# Nanobody mutations against a DUF4890 domain-containing protein

The target is a DUF4890 domain-containing protein from Flavobacteriaceae.

Target sequence: MKKLLFTLLLIGGMSISAHAQSDKIKEKAAEKTEELNAQIIAGDASLALSDEQKEQLSAIYTEMLTAMKKVRKNDGDQEEMKEARKEYNKRIFGEILTKEQRKARRAGKDE

Starting nanobody, numbered sequentially: EVQLVESGGGVVQPGGSLRLSCAASGSISSTRFMAWYRQAPGKQRELVALINRKGTTFSADSVKGRFTISRVNAKDTVYLQMNSLRPEDTALYYCYMLAKRSTSSDSYWGQGTLVTVSS

This is the structural model for those sequences.
Amino acid sequence: MKKLLFTLLLIGGMSISAHAQSDKIKEKAAEKTEELNAQIIAGDASLALSDEQKEQLSAIYTEMLTAMKKVRKNDGDQEEMKEARKEYNKRIFGEILTKEQRKARRAGKDE
Amino acid sequence: EVQLVESGGGVVQPGGSLRLSCAASGSISSTRFMAWYRQAPGKQRELVALINRKGTTFSADSVKGRFTISRVNAKDTVYLQMNSLRPEDTALYYCYMLAKRSTSSDSYWGQGTLVTVSS
């Protein structure tokens, strides 16, 4: 039992480290989703993100943050970081958010 | 750069009340919004309440009718009045500020204040 746990911990240690980084990225992605929701709510609370939209946004932000982490790991600069975000932001604002939600978010900026 | 310092957390019994304060090191009068988030152990951080620049407020459904956000711009302070507290309100409560309307996003988090609701 202890020897098996020690072996699993070593293999699981490498897996746990990768899962711990993945869990931090997923936690950060959920946080970005909630921040985006707050920006929309600040303009019009009736247009808050649906649960389906939150799931989709969390997944997209997870992909985006993973891509940005790879750019940082390869010593990418700020322009490379911006480029890595570009296609994900197009999906978020062009595909997931409705026109009304984008307008509400913009109205919150202007007020 | 703005610093946010929360206070007012503590241990209370179910049904009790607490008032959280968030003092900003700079003016809050021109912020896009101020908000309270909370994070319970093992859960994701969630929006609790928000007050925008016009003073319009929002509260999450889980706390609606029990929690009220307010602000006093002259004190650069935002408050969360928490009434009828329940064990599920136990969490670390964070103040959040979104400061600018420009293309650059300046968001600020406080360090958090712990609220424990237990019998």

Every structure here is computed, and every binding outcome is inferred from those models rather than measured.

## The CDR1 and CDR2 surface

Step 1 applies Arg32Trp + Phe33Leu + Leu50Val + Arg53Lys to the starting design, the current lead. In CDR1, Arg32 hydrogen-bonds to the target's Arg105 backbone and Phe33 covers target Ala38, Gln39 and Ala42. In CDR2, Leu50 meets the same alanines and Arg53 holds target Glu111. Predicted affinity is lower. Trp32 bonds to the target's Gly108 backbone, but Leu33 and Val50 cover less of the helix and Lys53 only grazes Glu111, which may explain the loss.

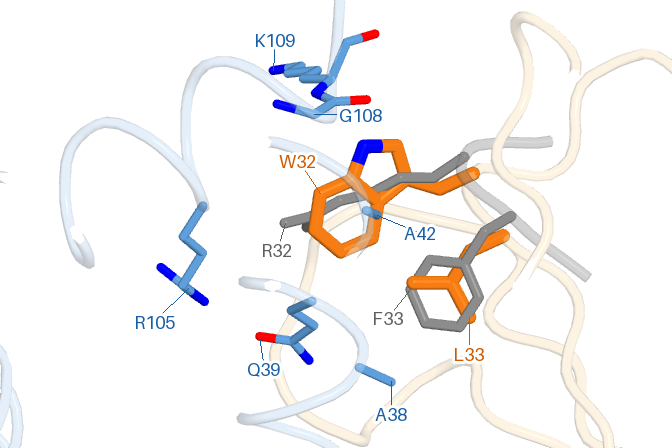
Arg32Trp + Phe33Leu near target Ala38, Gln39, Ala42 and Gly108, with old side chains gray, new ones orange and target residues blue. Dashes in these pictures mark polar contacts in a single prediction; the discussion ignores those that don't recur across predictions.

Step 2 is Asn52Ile + Tyr96Asp + Ser102Leu. Asn52 hydrogen-bonds to the target's Ala42 backbone and CDR3's Tyr96 to target Glu35, while Ser102 has no lasting contact. The predicted loss is large, and no reliable pose emerges. Isoleucine cannot make the asparagine's side-chain bond, a possible cause.

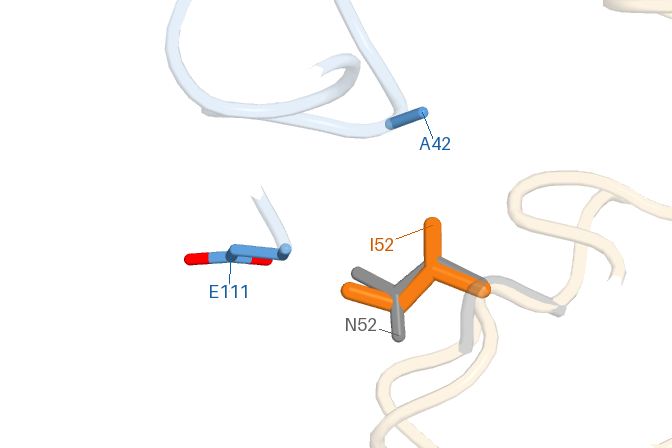
Asn52Ile near target Ala42 and Glu111, overlaid on the lead's pose.

Step 3, Arg32Lys + Leu50Lys + Phe58Ile + Arg101Gly, alters both arginines touching target Lys109, the leucine on the alanines and the CDR2 ring against target Ile41 and Ala45. It falls far behind in the prediction, with its placement uncertain. Lys50 would put a charge on a nonpolar patch, which is probably costly.

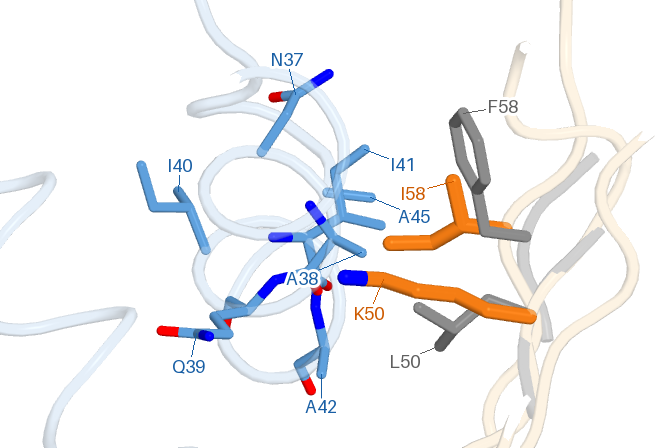
Leu50Lys + Phe58Ile near target Ala38, Ile41, Ala42 and Ala45, overlaid on the lead's pose.

Step 4 combines Arg53Lys + Phe58Tyr + Leu98Tyr, at residues touching target Glu111, Ile41 and Gln39, respectively. Predicted affinity is essentially unchanged. Lys53 and Tyr58 keep their predecessors' packing partners, and Tyr98 reaches target Lys109 instead. These look like even exchanges, and none is kept.

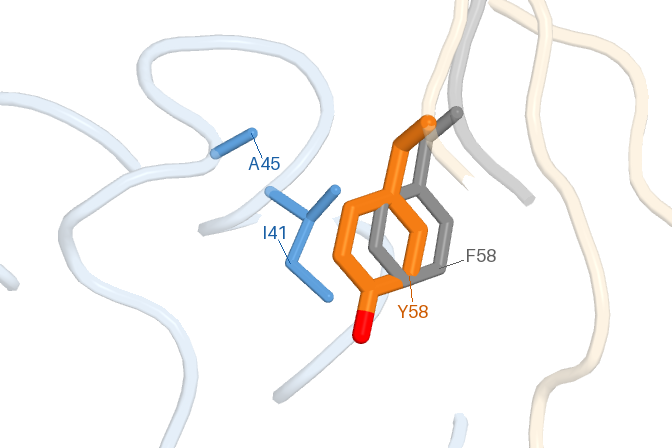
Phe58Tyr beside target Ile41 and Ala45.

In step 5, Phe33Glu + Arg53Lys + Lys54Gly replaces the ring on the target helix and both basic residues at target Glu111, where Lys54 forms a salt bridge. A large predicted loss follows, without a dependable pose. Lys53 is tolerated in step 4, so suspicion falls on a carboxylate against the alanines or the missing salt bridge.

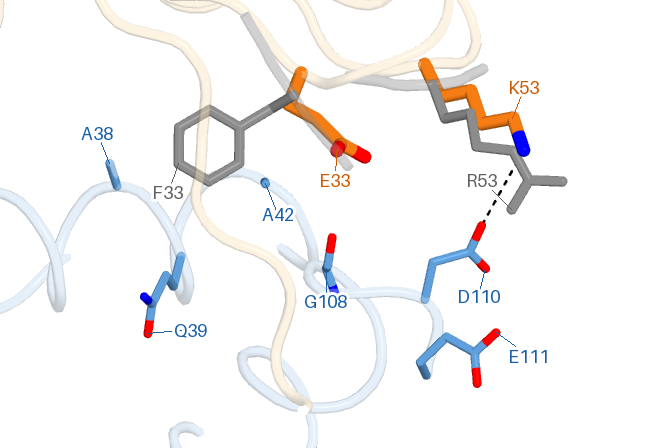
Phe33Glu + Arg53Lys near target Ala38, Ala42 and Glu111.

Step 6, Phe33Ile + Ser102Ala, changes the same ring and a CDR3 serine without a steady partner. The variant comes out behind in the prediction. Ile33 loses target Ala38, and the binder's Asn52 and Tyr96 lose their hydrogen bonds, although new polar contacts form in the framework. Ala102 remains unengaged, suggesting that the ring matters beyond being hydrophobic.

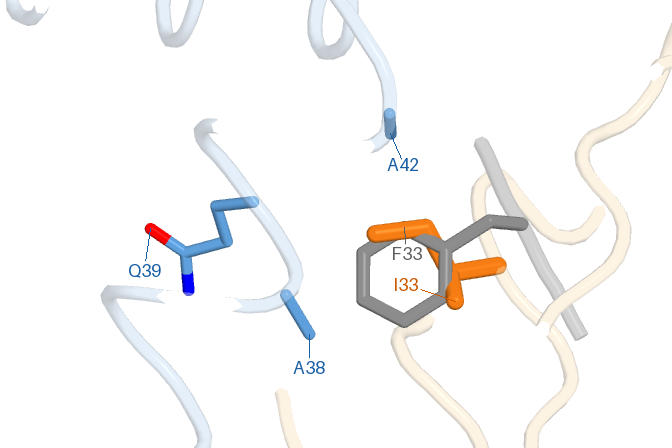
Phe33Ile beside target Ala38, Gln39 and Ala42.

## CDR3 and the target's C-terminal end

Step 7 makes Phe58Tyr + Tyr96Glu + Lys100Arg. Phe58 rests on target Ile41 and Ala45, Tyr96 bonds to target Glu35, and Lys100 has no steady contact. Predicted affinity is higher, and this becomes the current lead. Tyr58 keeps its packing, Arg100 reaches target Glu111, and the binder's Leu47 and Leu50 add contacts with target Glu34 and Ile41. These additions may outweigh the like charges of Glu96 and Glu35, but no mutation can be credited alone.

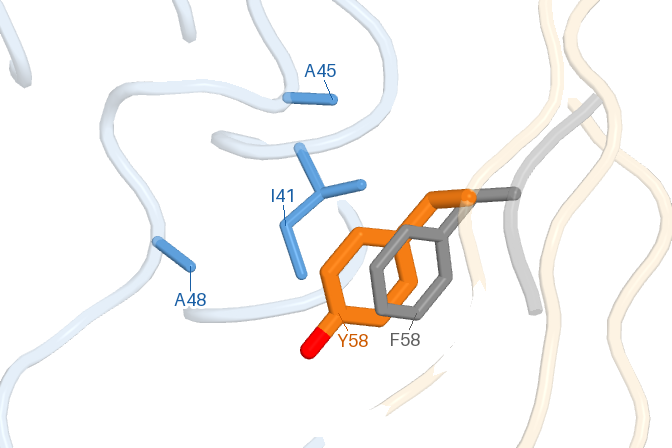
Phe58Tyr beside target Ile41, Ala45 and Ala48.

Step 8 adds Arg32Asn + Leu98Trp. In the current lead, Arg32 bonds to the backbone of target Arg105 and Gly108, while Leu98 only brushes target Gln39. The result is a predicted gain, and both mutations carry forward. Asn32 now bonds to the backbone of target Lys109 and Glu111, and Trp98 both packs against Lys109 and bonds to its backbone. Neutral hydrogen-bonding groups plausibly suit this stretch, which mixes exposed backbone with basic side chains.

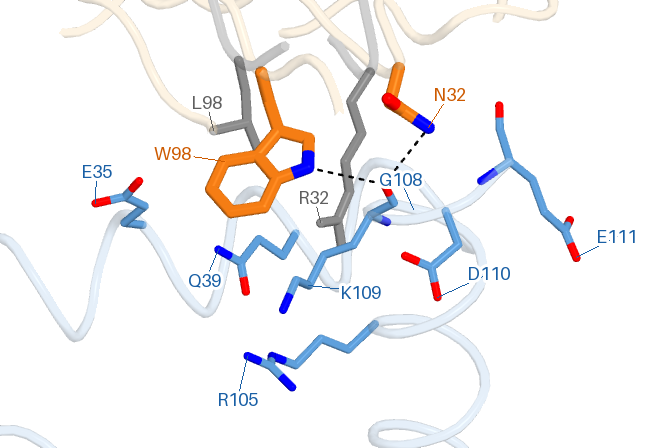
Arg32Asn + Leu98Trp near target Gln39, Arg105, Lys109 and Glu111.

## Backbone contacts and the alanine patch

Step 9, Asn32Leu + Asn52Gln + Arg53Gln, replaces both asparagines that bond to target backbone and an arginine now only skimming target Glu111. Predicted affinity is much lower, and the pose is unresolved. Leucine has no side-chain donor, and glutamine may be too long to reproduce the bond to target Ala42.

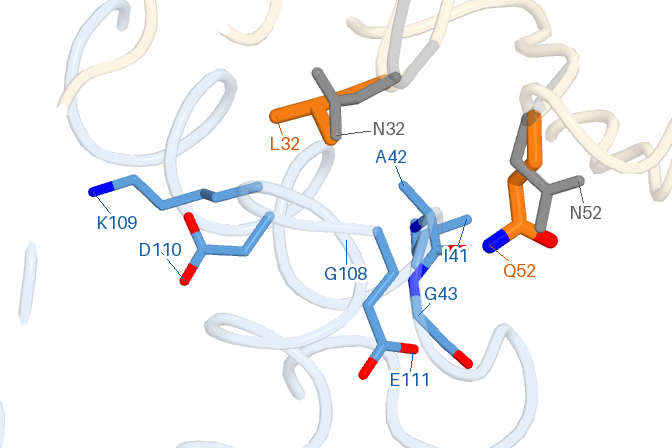
Asn32Leu + Asn52Gln near target Ala42, Lys109 and Glu111, overlaid on the lead's pose.

Step 10 is Phe33Tyr + Leu50Phe + Asn52Phe + Arg100Glu. The first three residues converge on target Ala42, and Arg100 now forms a salt bridge with target Asp110. The variant lands far behind in the prediction, with no trustworthy placement. Extra rings may crowd the helix, and Glu100 could repel Asp110.

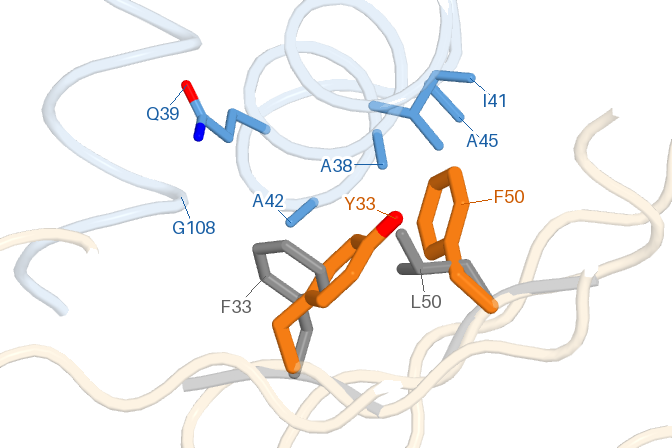
Phe33Tyr + Leu50Phe near target Ala38, Ile41 and Ala42, overlaid on the lead's pose.

Step 11 introduces Asn32Arg + Leu50Ala + Arg53Tyr + Ser107Asp. Asn32 holds the target's C-terminal backbone, Leu50 covers target Ala38, Ile41 and Ala42, Arg53 is marginal, and CDR3's Ser107 is unengaged. The predicted loss is large. The pose shifts: Arg32 bonds to target Gly108 instead, Ala50 scarcely reaches Ile41, and the framework lets go of target Glu34. Alanine probably leaves too little bulk to seat the helix.

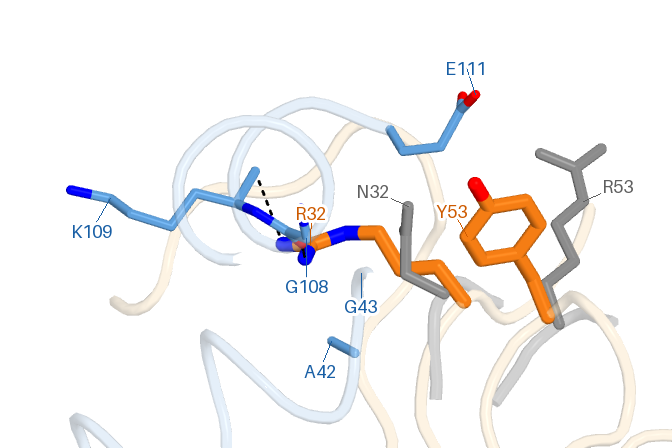
Asn32Arg + Arg53Tyr near target Ala42, Gly108 and Glu111, with the lead overlaid on the variant's pose.

Step 12, Phe33Tyr + Arg53Lys + Trp98Tyr + Ser107Thr, changes the rings on the target helix and target Lys109, plus two residues with little or no contact. The prediction is about level, so the current lead stays. Tyr33 preserves the helix packing, and Tyr98 still meets Lys109 without the backbone bond. Both sites appear to accept another aromatic residue.

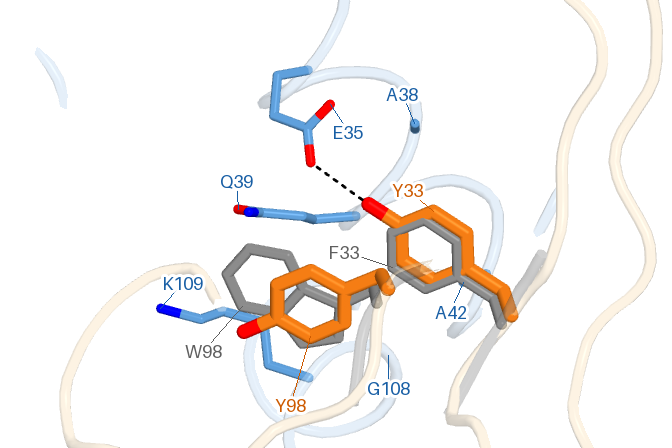
Phe33Tyr + Trp98Tyr near target Ala38, Gln39, Ala42 and Lys109.

Step 13 pairs Asn32Pro + Ser107Arg, changing the residue bonded to target Lys109 and Glu111 and the free serine. Predicted affinity drops sharply. Arg107 forms a salt bridge with target Glu35, but Pro32 only packs, and the binder's Trp98 also loses its backbone bond. The new charge pair apparently cannot make up for those hydrogen bonds.

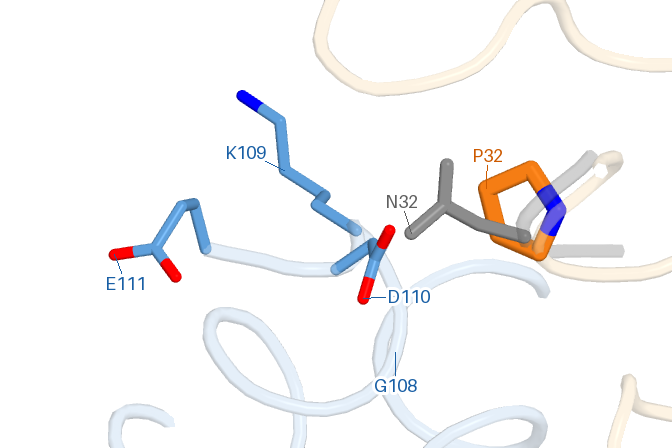
Asn32Pro beside target Lys109, Asp110 and Glu111.

Step 14, Phe33Leu + Leu50Phe + Asn52Tyr + Ser107Thr, alters the cluster around target Ala42 and the same serine. It comes out far behind in the prediction, and no pose is convincing. Thr107 is tolerated in step 12, so the rearranged bulk over the alanines is the likelier cause.

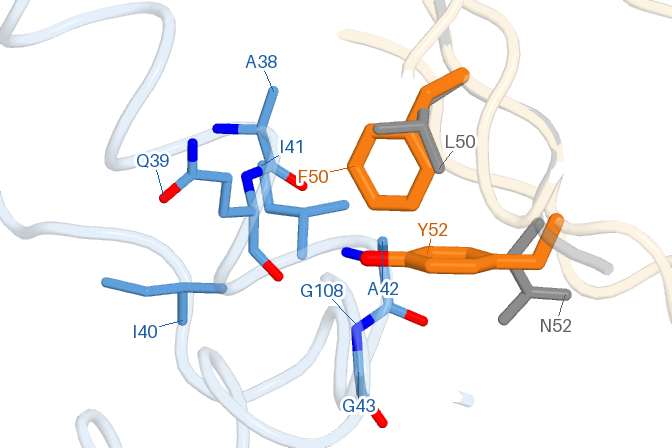
Leu50Phe + Asn52Tyr near target Ala38, Ile41 and Ala42, overlaid on the lead's pose.

In step 15, Asn52Leu + Arg100Tyr + Ser107Arg replaces the partners of target Ala42 and Asp110, along with the unengaged serine. Predicted affinity is far lower, with no settled placement. Losing both a backbone bond and a salt bridge could account for this, though Arg107 also appears in the loss at step 13.

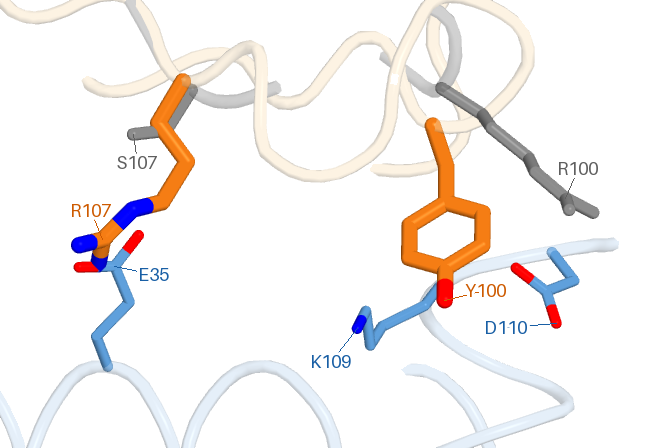
Arg100Tyr + Ser107Arg near target Glu35, Lys109 and Asp110, overlaid on the lead's pose.

Step 16 is Leu50Val + Asn52Asp + Tyr58Arg + Glu96Arg. The three CDR2 residues line the target helix between Ala38 and Ala42, and Glu96 lies near target Glu35. This brings a large predicted loss and an unreliable pose. Arg96 might complement Glu35, but Asp52 lacks the amide donor and Arg58 brings charge to target Ile41, both plausible penalties.

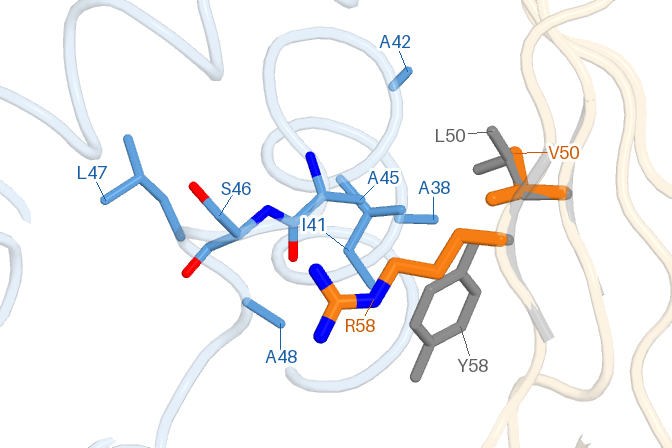
Tyr58Arg + Leu50Val near target Ala38, Ile41 and Ala42, overlaid on the lead's pose.

## The two sides of the target helix

Step 17 combines Asn32Ser + Phe33Tyr + Arg101Val + Ser102Gly. Asn32 bonds to target Lys109 and Glu111, Phe33 covers the helix, and neither CDR3 residue has a steady contact in the current lead. The variant comes out ahead in the prediction and takes over as lead. Ser32 bonds to the target's Gly108 backbone and packs against Lys109 and Asp110, while Tyr33 retains target Gln39 and Ala42. The binder's Arg45 gains a salt bridge to target Glu35, and Glu96 no longer sits close to that acid. Improved electrostatics may contribute, but the contacts reveal no role for Val101 or Gly102.

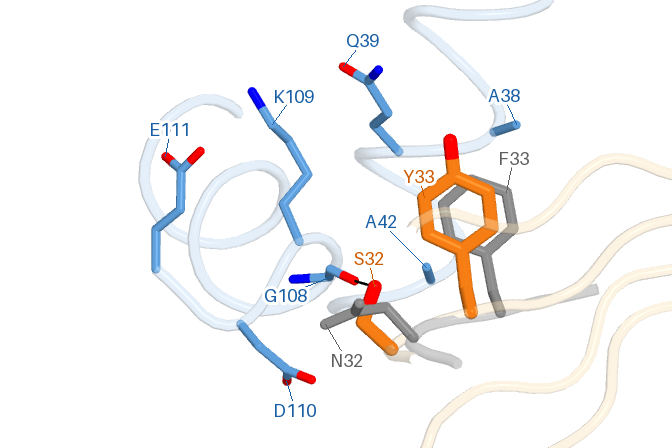
Asn32Ser + Phe33Tyr near target Gln39, Ala42, Gly108 and Lys109.

Step 18, Leu50Phe + Tyr58Leu, changes the residues on the target's alanines and Ile41. Predicted affinity is much lower. The binder adopts a different pose, with Phe50 against target Glu34, Glu35 and Ala38, and Leu58 against target Ala38 and Gln39. Exchanging the ring and the leucine seems to spoil the original fit.

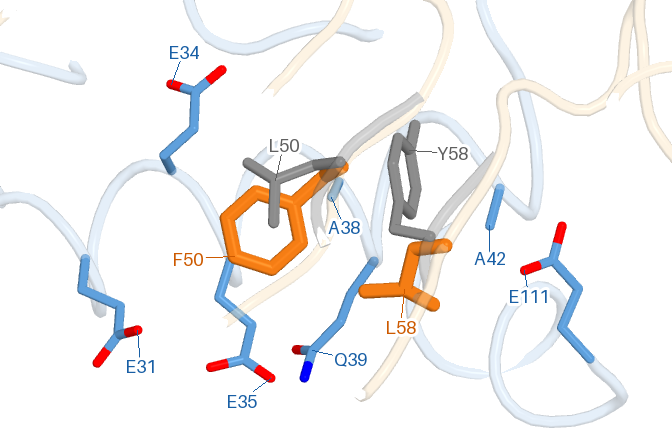
Leu50Phe + Tyr58Leu near target Glu34, Glu35, Ala38 and Gln39, with the lead overlaid on the variant's pose.

## What the predictions favor

The best design is that of step 17, carrying Arg32Ser + Phe33Tyr + Phe58Tyr + Tyr96Glu + Leu98Trp + Lys100Arg + Arg101Val + Ser102Gly. Its predicted affinity is far higher than the start's, and its interface is confidently modelled.

Final sequence: EVQLVESGGGVVQPGGSLRLSCAASGSISSTSYMAWYRQAPGKQRELVALINRKGTTYSADSVKGRFTISRVNAKDTVYLQMNSLRPEDTALYYCEMWARVGTSSDSYWGQGTLVTVSS

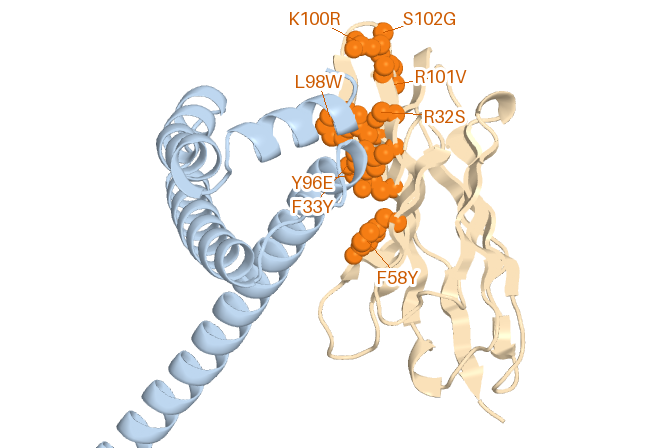
The final complex, with the target pale blue, the binder pale orange and side chains that differ from the start as orange spheres.

On the target's Ala38–Ala42 helix segment, the predictions favor an aromatic residue at binder position 33, leucine at 50, asparagine at 52 for the Ala42 backbone, and phenylalanine or tyrosine at 58 against Ile41. At the target's C-terminal end, they favor a small polar residue at binder position 32, serine or asparagine, and an aromatic at 98, where tryptophan also bonds to the Lys109 backbone. Basic residues suit the flanking acids: in the final model, binder Arg45 pairs with target Glu31 and Glu35, and binder Arg53 with target Asp110.

The predictions argue against charge on the nonpolar patch, resizing Leu50, removing the rings at 33 or 58, and giving up the backbone hydrogen bonds at 32 and 52. Every variant that replaces Asn52 loses a reliable pose. Because mutations always come in groups, each of these preferences remains an inference from the combinations tried.